The target here is a WYL domain-containing protein from the bacterium Brachyspira, and the sequence shown may be only one domain of it. WYL domains are best known from bacterial transcription regulators.

Target sequence: MNKTNREEKSIYWSDNKLIKTTIHFNSNVAHYFKNRDYGFNQKIKKKLDDGSIIVNFDFSSFTEFRIFVSPWLGSFKIISPKKFNDELIEHLNYSLSIMNEENK

The binder is a 93-residue helical minibinder, and the starting design reads as follows.

Starting binder: GDYFDDHLEIVEDNLKDNPELLLLYVVAHKENFQYYGGKDEIFRNEERFERYDRQFERFIRLVDDSKLSERQKRKARAVREEFRRQYEEFQKQ

This is the structural model for those sequences.
């Protein structure tokens, strides 16, 4: 049963259902999420021995996710969903291309 | 506080020493307005517009003081200049 792929397609095709997102934050930024609930149904799933943490959030879209995590760029990894990871890489590459395409 | 207000402070705290990421944030920040209610929501509240514009100025000073190229510094300034021009056009309605 390929339930995961079907659920992903339904989320992106049918409406603005919430997307459960799992993020690993490295140790130097973990304190932000230990000390404050930023909303988006923030839940700490695991505190690792090296001081990093794994946190779950619910986002309505990639853009909402991207705006939320942007202050911590360089200090997190997206565990799931894979589509958010792929979309973030694409967005960052596009942004870099814009910075370098027009010199005027 | 409002998440956008805290968001800008967190950006400064975490990206001030990484000007390439700060520039990336500045470029992407302009594009993000359309999703969160658009620039009209910011423009209807003068206090909110002035807060964002002050934060753009702070980010541009950090970019200007960095080792980024002059082209990259001009790109950051252009983002703020366009944001201000759009506000002025909105005020004419």
């Amino acid at each position: 049963m390929n339930k995961t792929n079907r659920e992903e397609k339904s989320i992106y095709w049918s409406d603005n259902k919430l997307i459960k997102t799992t993020i690993h934050f490295n140790s130097n930024v973990a304190h932000y999420f230990k000390n404050r609930d930023y909303g988006f149904n923030q839940k700490i799933k695991k505190k690792l021995d090296d001081g990093s943490i794994i946190v779950n959030f619910d986002f309505s879209s990639f853009t909402e996710f991207r705006i939320f995590v942007s202050p911590w760029l360089g200090s997190f990894k997206i565990i799931s969903p894979k589509k958010f990871n792929d979309e973030l890489i694409e967005h960052l590459n596009y942004s870099l291309s814009i910075m370098n395409e027009e010199n005027k | 506080g409002d998440y956008f207000d805290d968001h800008l402070e967190i950006v400064e705290d975490n990206l001030k020493d990484n000007p390439e990421l700060l520039l990336l944030y500045v470029v992407a920040h302009k594009e993000n307005f359309q999703y969160y209610g658009g620039k009209d929501e910011i423009f209807r509240n003068e206090e909110r517009f002035e807060r964002y514009d002050r934060q753009f100025e702070r980010f541009i000073r950090l970019v200007d003081d960095s080792k980024l190229s002059e082209r990259q510094k001009r790109k950051a300034r252009a983002v703020r200049e366009e944001f201000r021009r759009q506000y002025e056009e909105f005020q004419k309605q």

The site has three neighboring parts. One is a loop around the target's Pro71, Trp72 and Leu73, with Tyr32 and Arg36 close by. Next to it is a helix carrying Arg66, Ile67 and Phe68. The third is a greasy helix face made of Leu92, Ser95, Leu96 and Met99. The binder's helix 1 mostly covers the loop, helix 2 runs across Ile67 and the greasy face, and helix 4 reaches Asn100. Keep in mind that both the structures and the verdicts on binding come from computation; nobody has measured any of this. Each candidate is made from the running best and compared with it.

Let's talk about Y3N + N32Q. In the binder, Tyr3 on helix 1 lightly brushes the target's Ile67 and Phe68, while Asn32 on helix 2 hydrogen-bonds to Arg66 and rests against Ile67. The pair is predicted to hurt binding to the target, so the starting design stays the running best. The model can't place either new side chain with confidence, so there are no new contacts to read. One plausible factor is that Asn3 swaps an aromatic ring for a small polar group beside greasy residues, but the pair doesn't separate the two effects.

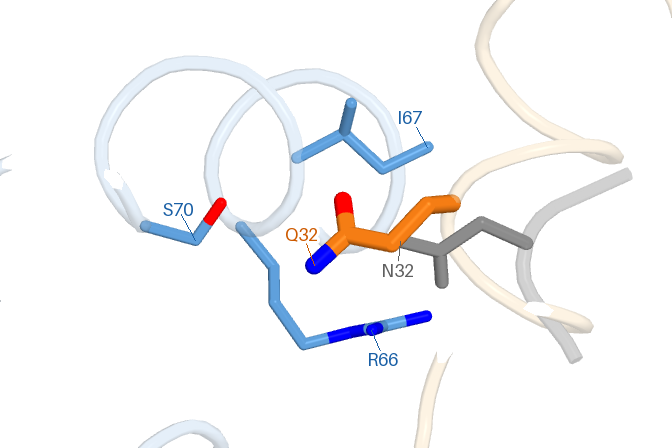
N32Q, with the variant laid onto the earlier design's pose: old side chain gray, new one orange, and target residues Arg66, Ile67 and Ser70 blue. Only one of the repeated predictions is pictured each time, with dashes for its possible hydrogen bonds; some don't hold up in repeat predictions, and the text doesn't count them.

Next is Y3R + L24G. Tyr3 is the same light contact as before, and Leu24, on the binder's helix 2, sits against the target's Leu92, Ser95, Leu96 and Met99. In this model, the two substitutions appear to leave the binder worse at binding the target, and neither is kept. The predicted placement is again too uncertain to give contacts. Glycine has no side chain to fill the space Leu24 occupied, which may be part of the cost, though Arg3 could share the blame.

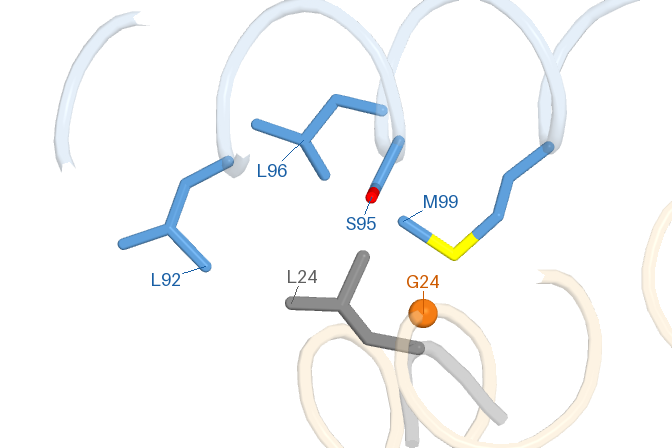
L24G in close-up, with target residues Leu92, Ser95, Leu96 and Met99.

N14Q + E31S touches two polar positions. Asn14 on helix 1 hydrogen-bonds to the target's Tyr32 and lies against it; Glu31 on helix 2 only grazes His91, Tyr94 and Ile98. The combination is predicted to weaken binding, and the running best is unchanged. The new side chains have no trustworthy position. Gln14 keeps the same polar group on a longer chain, so the extra length may not suit this spot, but E31S came along with it.

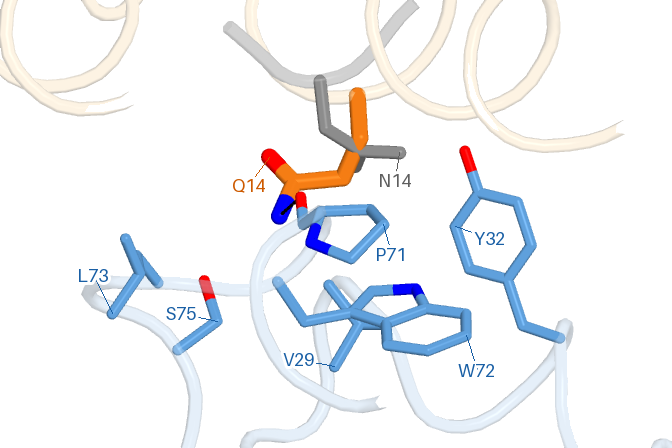
N14Q in close-up, with target residues Val29, Tyr32, Pro71, Trp72, Leu73 and Ser75.

E31Y is tried alone, replacing that same lightly touching Glu31 with a large aromatic residue. Honestly, the predicted effect of the E31Y mutant looks like a wash, and it isn't carried forward. Tyr31 now lies against the target's Tyr94 and Ile98, and the binder's Val27 picks up Ser95. The contacts don't show why this extra contact brings no predicted gain.

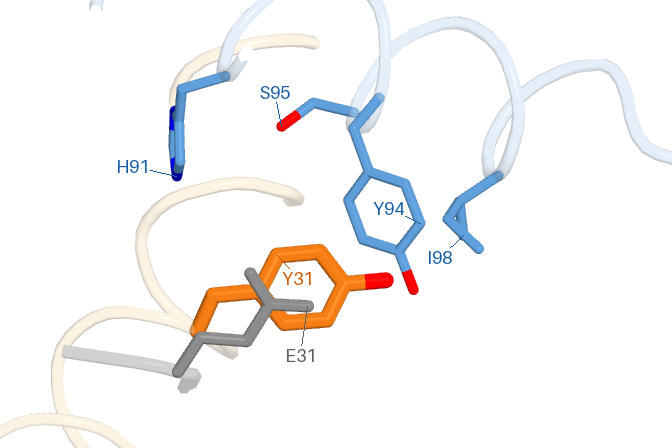
E31Y in close-up, with target residues His91, Tyr94, Ser95 and Ile98.

Let's talk about D6F + L21V. Asp6 on helix 1 forms a salt bridge with the target's Arg36, and Leu21 on helix 2 packs against Leu73. Together the substitutions are predicted to hurt binding to the target, so both are dropped. No reliable new contacts come out of the model. Phenylalanine has no charge to pair with Arg36, which probably matters, but the smaller Val21 may contribute too.

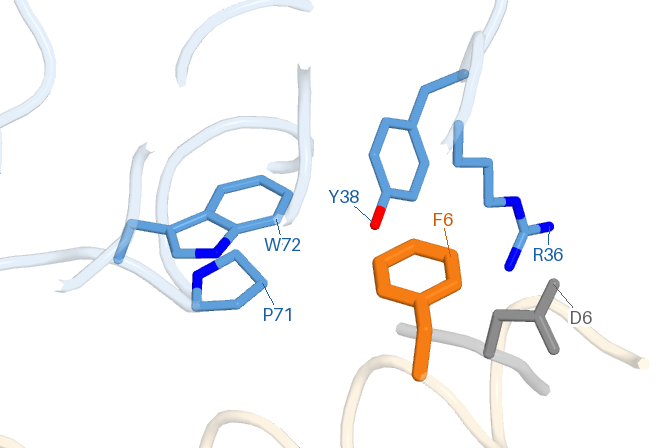
D6F, with the variant laid onto the earlier design's pose, and target residues Arg36, Tyr38, Pro71 and Trp72.

N32M + R74H returns to position 32, where Asn hydrogen-bonds to the target's Arg66 and touches Ile67. Arg74, on helix 4, just skims Asn103. In this model, the pair appears to leave the binder no better or worse at binding the target, and the running best stands. Met32 keeps the Ile67 contact without the hydrogen bond, and His74 has no lasting contact. Elsewhere, Leu15 and Tyr25 gain Pro71 while Val11 loses it. Perhaps a greasy side chain against Ile67 makes up for the lost hydrogen bond.

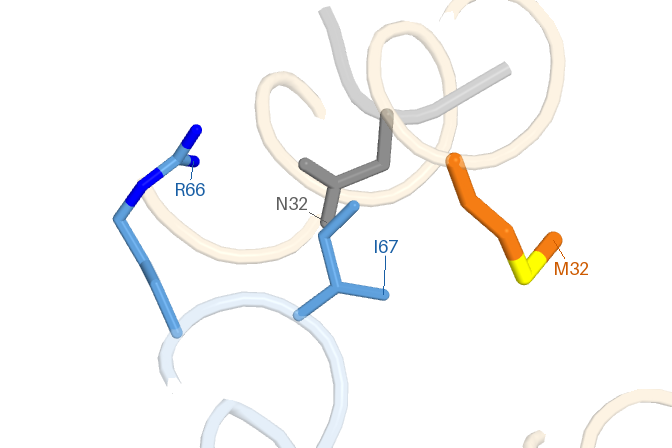
N32M in close-up, with target residues Arg66 and Ile67.

F4L changes a helix 1 residue that has no lasting contact with the target. It is predicted to have no effect on binding, and the running best keeps Phe4. Leu4 doesn't settle against the target either. That fits a swap of one greasy side chain for another away from the interface.

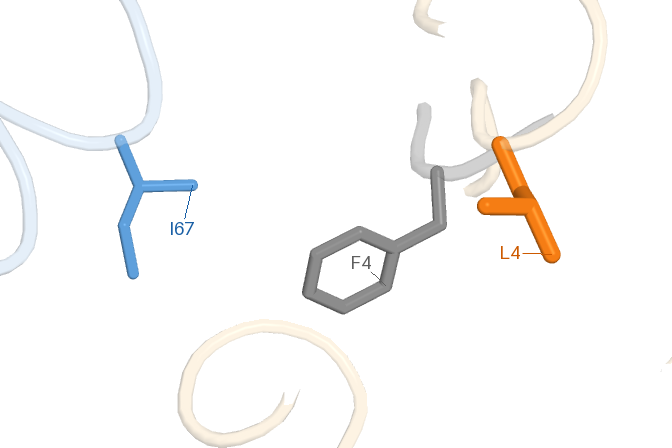
F4L in close-up, with target residue Ile67.

Y3F + V11G alters two helix 1 positions. Tyr3 brushes the target's Ile67 and Phe68, and Val11 packs against Pro71. Honestly, the predicted binding of the double mutant looks like an improvement, and both substitutions are carried forward. Phe3 now lies against Tyr38 and Phe68, while Gly11 merely skims Pro71. The binder's Tyr25 gains Pro71, and Arg71 gains Glu102. Losing Tyr3's polar hydroxyl may suit the greasy surroundings, but nothing here isolates Y3F from V11G.

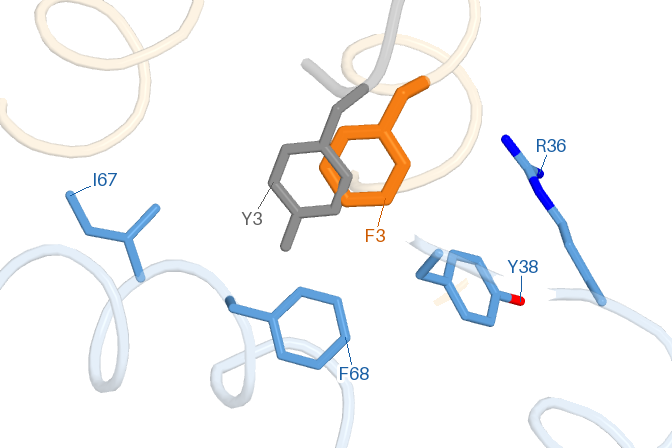
Y3F in close-up, with target residues Arg36, Tyr38, Ile67 and Phe68.

Let's talk about L23I + L24I. In the new running best, Leu23 touches the target's Met99, and Leu24 covers Leu92, Ser95, Leu96 and Met99. The pair isn't predicted to change binding to the target, and it isn't carried forward. Both isoleucines keep every one of those contacts. Leucine and isoleucine are equally greasy and the same size, which likely explains the tie.

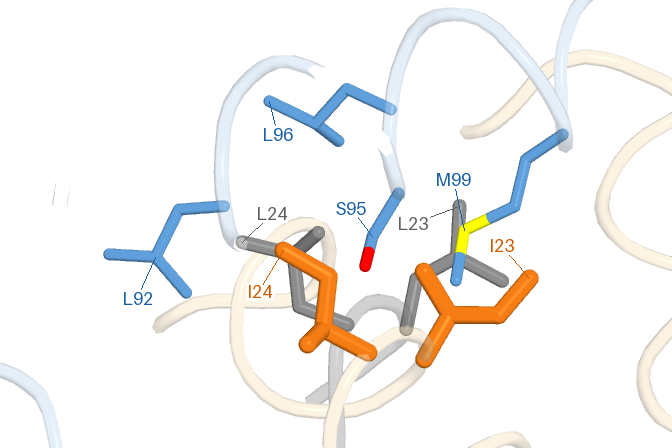
L23I and L24I in close-up, with target residues Leu92, Ser95, Leu96 and Met99.

R71K + Q72I moves to helix 4. Arg71 hydrogen-bonds to the backbone of the target's Asn100, packs against Asn100 and Glu102, and forms a salt bridge with Glu102; Gln72 skims Met99 and Asn100. In this model, the pair appears to leave the binder worse at binding the target, so Arg71 and Gln72 stay. Lys71 hydrogen-bonds to the backbone of Glu102 and packs there, but the Asn100 contacts and the salt bridge are gone. Ile72 only skims Met99. Arginine's larger polar group may serve this spot better than lysine's, though Q72I could also play a part.

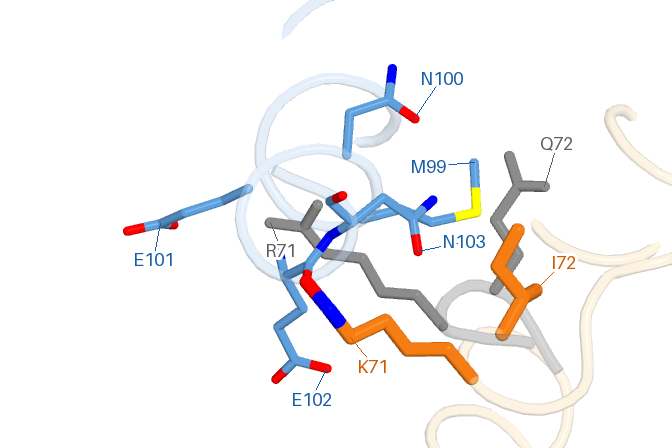
R71K and Q72I in close-up, with target residues Met99, Asn100, Glu101, Glu102 and Asn103.

N14R is a single substitution at the Asn14 that hydrogen-bonds to the target's Tyr32. It is predicted to weaken binding by a wide margin, and Asn14 stays. The model offers no dependable position for Arg14. Arginine is much longer than asparagine and carries a charge, so it may simply not fit here.

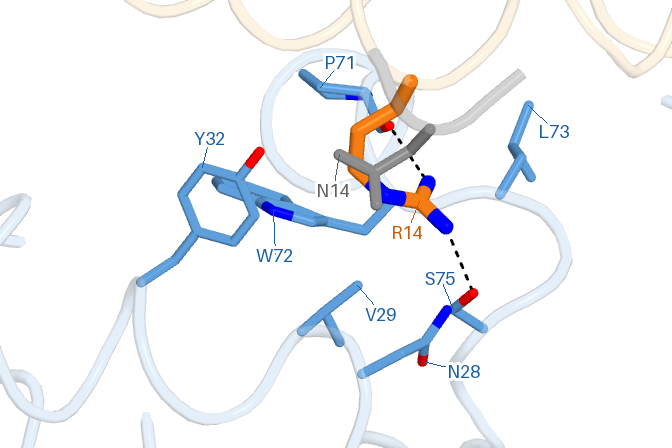
N14R in close-up, with target residues Asn28, Val29, Tyr32, Pro71, Trp72, Leu73 and Ser75.

N14L + Y25I again removes Asn14 and its Tyr32 hydrogen bond, and it also replaces Tyr25, a helix 2 residue lying against the target's Ser70 and Pro71. Honestly, the double mutant looks like a step backward in predicted binding, and neither change is kept. The binder shifts. Leu14 grazes Asn28, Leu73 and Ser75, and Ile25 loses its target contacts. Ile10 drops Tyr32 and Trp72, and Leu15 drops Leu73. In return, Leu21 reaches Gly74, Glu31 hydrogen-bonds to His91 and Asn32 to Ser70. Leucine can't make Asn14's hydrogen bond, a likely factor, but Y25I isn't ruled out.

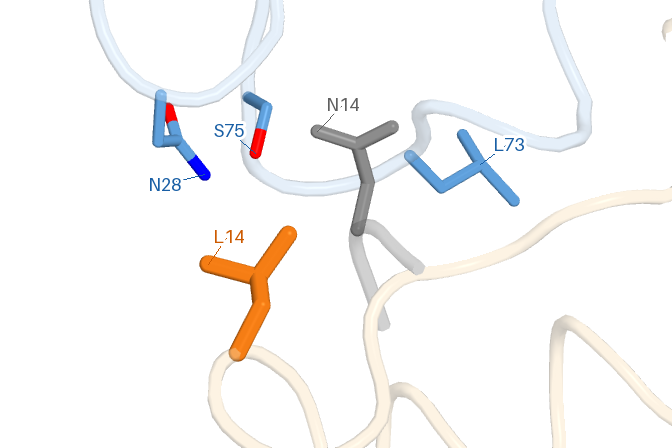
N14L, with the old binder laid onto the new pose, and target residues Asn28, Leu73 and Ser75.

Let's talk about H7P + R71N. His7 on helix 1 hydrogen-bonds to the backbone of the target's Ile67 and packs against Pro71, and Arg71 holds Asn100 and Glu102 as before. The pair is predicted to hurt binding to the target badly, and the running best is unchanged. Neither new residue has a clear position. Proline's side chain can't hydrogen-bond and asparagine has no charge for Glu102, so either loss could count.

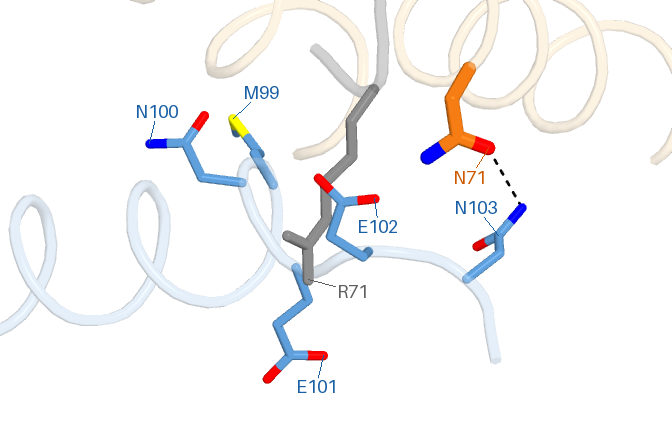
R71N in close-up, with target residues Met99, Asn100, Glu101, Glu102 and Asn103.

D13Y + E31Y puts two tyrosines on the binder. Asp13 on helix 1 skims the target's Tyr32, and Glu31, in this running best, forms a salt bridge with Arg66. In this model, the pair appears to leave the binder worse at binding the target, so neither is kept. Tyr13 packs against His31 and Tyr32, while Tyr31 just grazes Arg66 and Ile67. Asn14 trades its Tyr32 hydrogen bond for ones to the backbone of Pro71 and Leu73, and it also meets Trp72. Tyrosine can't replace the salt bridge, which may be why E31Y no longer comes free, but D13Y is a possible cause too.

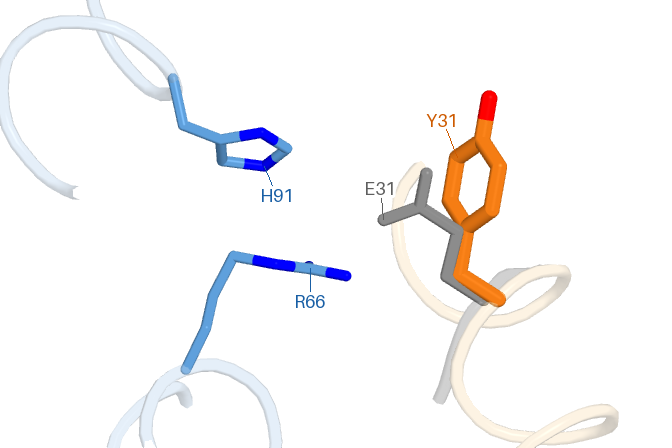
E31Y in close-up, with target residues Arg66 and His91.

Y25F + N32A trims two helix 2 residues. Tyr25 lies against the target's Ser70 and Pro71, and Asn32 against Ile67. The pair is predicted to improve binding, and both substitutions are carried forward. Phe25 keeps both contacts, and Ala32 has only a light touch on Ile67. Shedding polar groups beside greasy residues may help, though the share of each change is unknown.

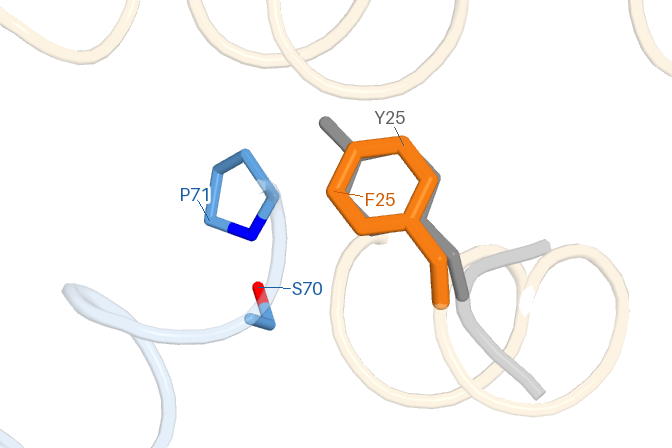
Y25F in close-up, with target residues Ser70 and Pro71.

L23K + V27F works on two helix 2 residues that both touch the target's Met99. Honestly, the double mutant looks like a large step backward in predicted binding, and it is dropped. The binder adopts a different pose, where Lys23 forms a salt bridge with the target's Glu8 and packs against Tyr38, and Phe27 meets Tyr12. A charged lysine is probably a poor match for Met99, but the bulkier Phe27 may also disturb the fit.

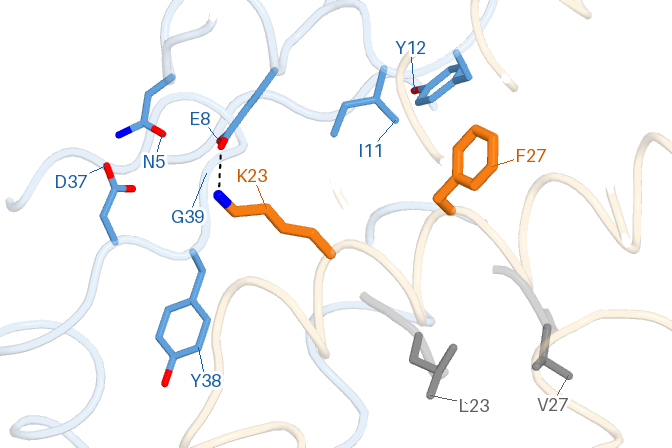
L23K and V27F, with the old binder laid onto the new pose, and target residues Asn5, Glu8, Ile11, Tyr12, Asp37, Tyr38 and Gly39.

Let's talk about H29M. His29 sits on helix 2 and has no lasting contact with the target. The substitution is predicted to help binding to the target by a wide margin, and it is carried forward. Met29 itself only brushes Ser70. Around it, His7 trades a hydrogen bond to Ser70 for one to the backbone of Phe68 and packs there, Ala32 settles against Ile67, and Phe3 lets go of Tyr38 and Phe68. These modest shifts don't really explain so large a gain.

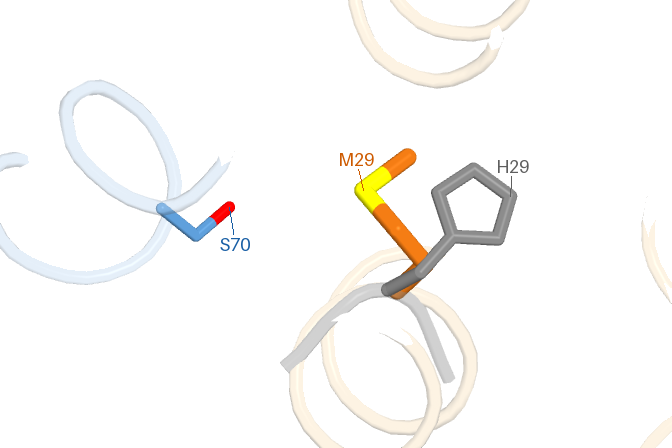
H29M in close-up, with target residue Ser70.

A28I + Y36E stays on helix 2. Ala28 lightly touches the target's Ser70, and Tyr36 packs against Ile67. In this model, the pair appears to leave the binder far worse at binding the target, so the running best stands. Ile28 does pack against Ile67 and Ser70, but Glu36 has no lasting contact. A charged glutamate is a poor partner for greasy Ile67, which may well matter, though the bulk of Ile28 isn't excluded.

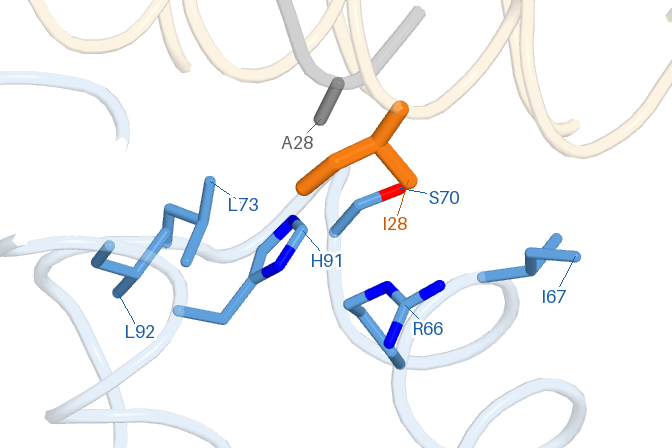
A28I in close-up, with target residues Arg66, Ile67, Ser70, Leu73, His91 and Leu92.

That makes the H29M candidate the overall best. It carries Y3F, V11G, Y25F, H29M and N32A, and it is predicted to bind far better than the starting design.

Final binder: GDFFDDHLEIGEDNLKDNPELLLLFVVAMKEAFQYYGGKDEIFRNEERFERYDRQFERFIRLVDDSKLSERQKRKARAVREEFRRQYEEFQKQ

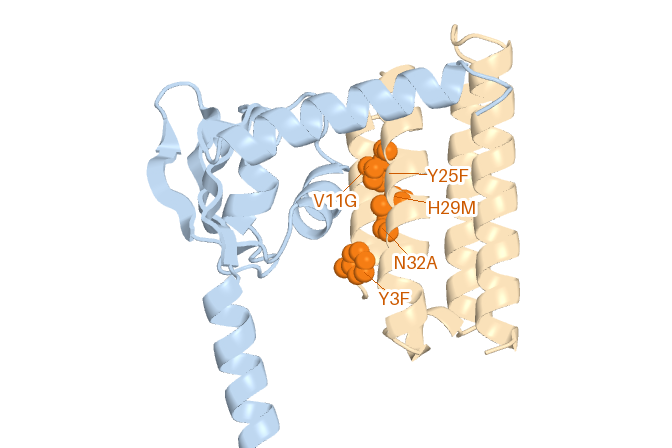
The whole final complex, target pale blue and binder pale orange, with the side chains that differ from the start as orange spheres.

So what does this target want from a binder? On helix 1, the predictions favor Asn14 against the target's Tyr32: the longer Gln, the charged Arg and the greasy Leu all do worse, and Arg does so on its own. Position 3 seems to want a greasy aromatic, since Phe is in a winning pair while Asn and Arg are in losing ones. Asp6 is worth keeping for its salt bridge with Arg36, and His7 for its hydrogen bonds to the backbone of Ile67 and Phe68, though each was tested only alongside another change.

On helix 2, keep Leu or Ile at positions 23 and 24, facing Leu92, Leu96 and Met99; Gly and Lys there appear in losing pairs. An aromatic at position 25 suits Ser70 and Pro71, and Tyr36 suits Ile67. Position 32 doesn't need a hydrogen bond to Arg66, as Met is neutral and Ala is in a winning pair. Met29 is the clearest single gain, even if its contacts don't say why. Glu31 pairs with Arg66 in the final model, but its value is less certain, because Tyr there was neutral in the starting design.

On helix 4, both replacements of Arg71 came in losing pairs, yet it isn't among the main contacts of the final model, so treat it as a cautious keep. Overall, the predictions favor greasy side chains over Ile67 and Met99, a few well-placed polar ones near Tyr32, Arg36 and Arg66, and no stray charge on the greasy surfaces.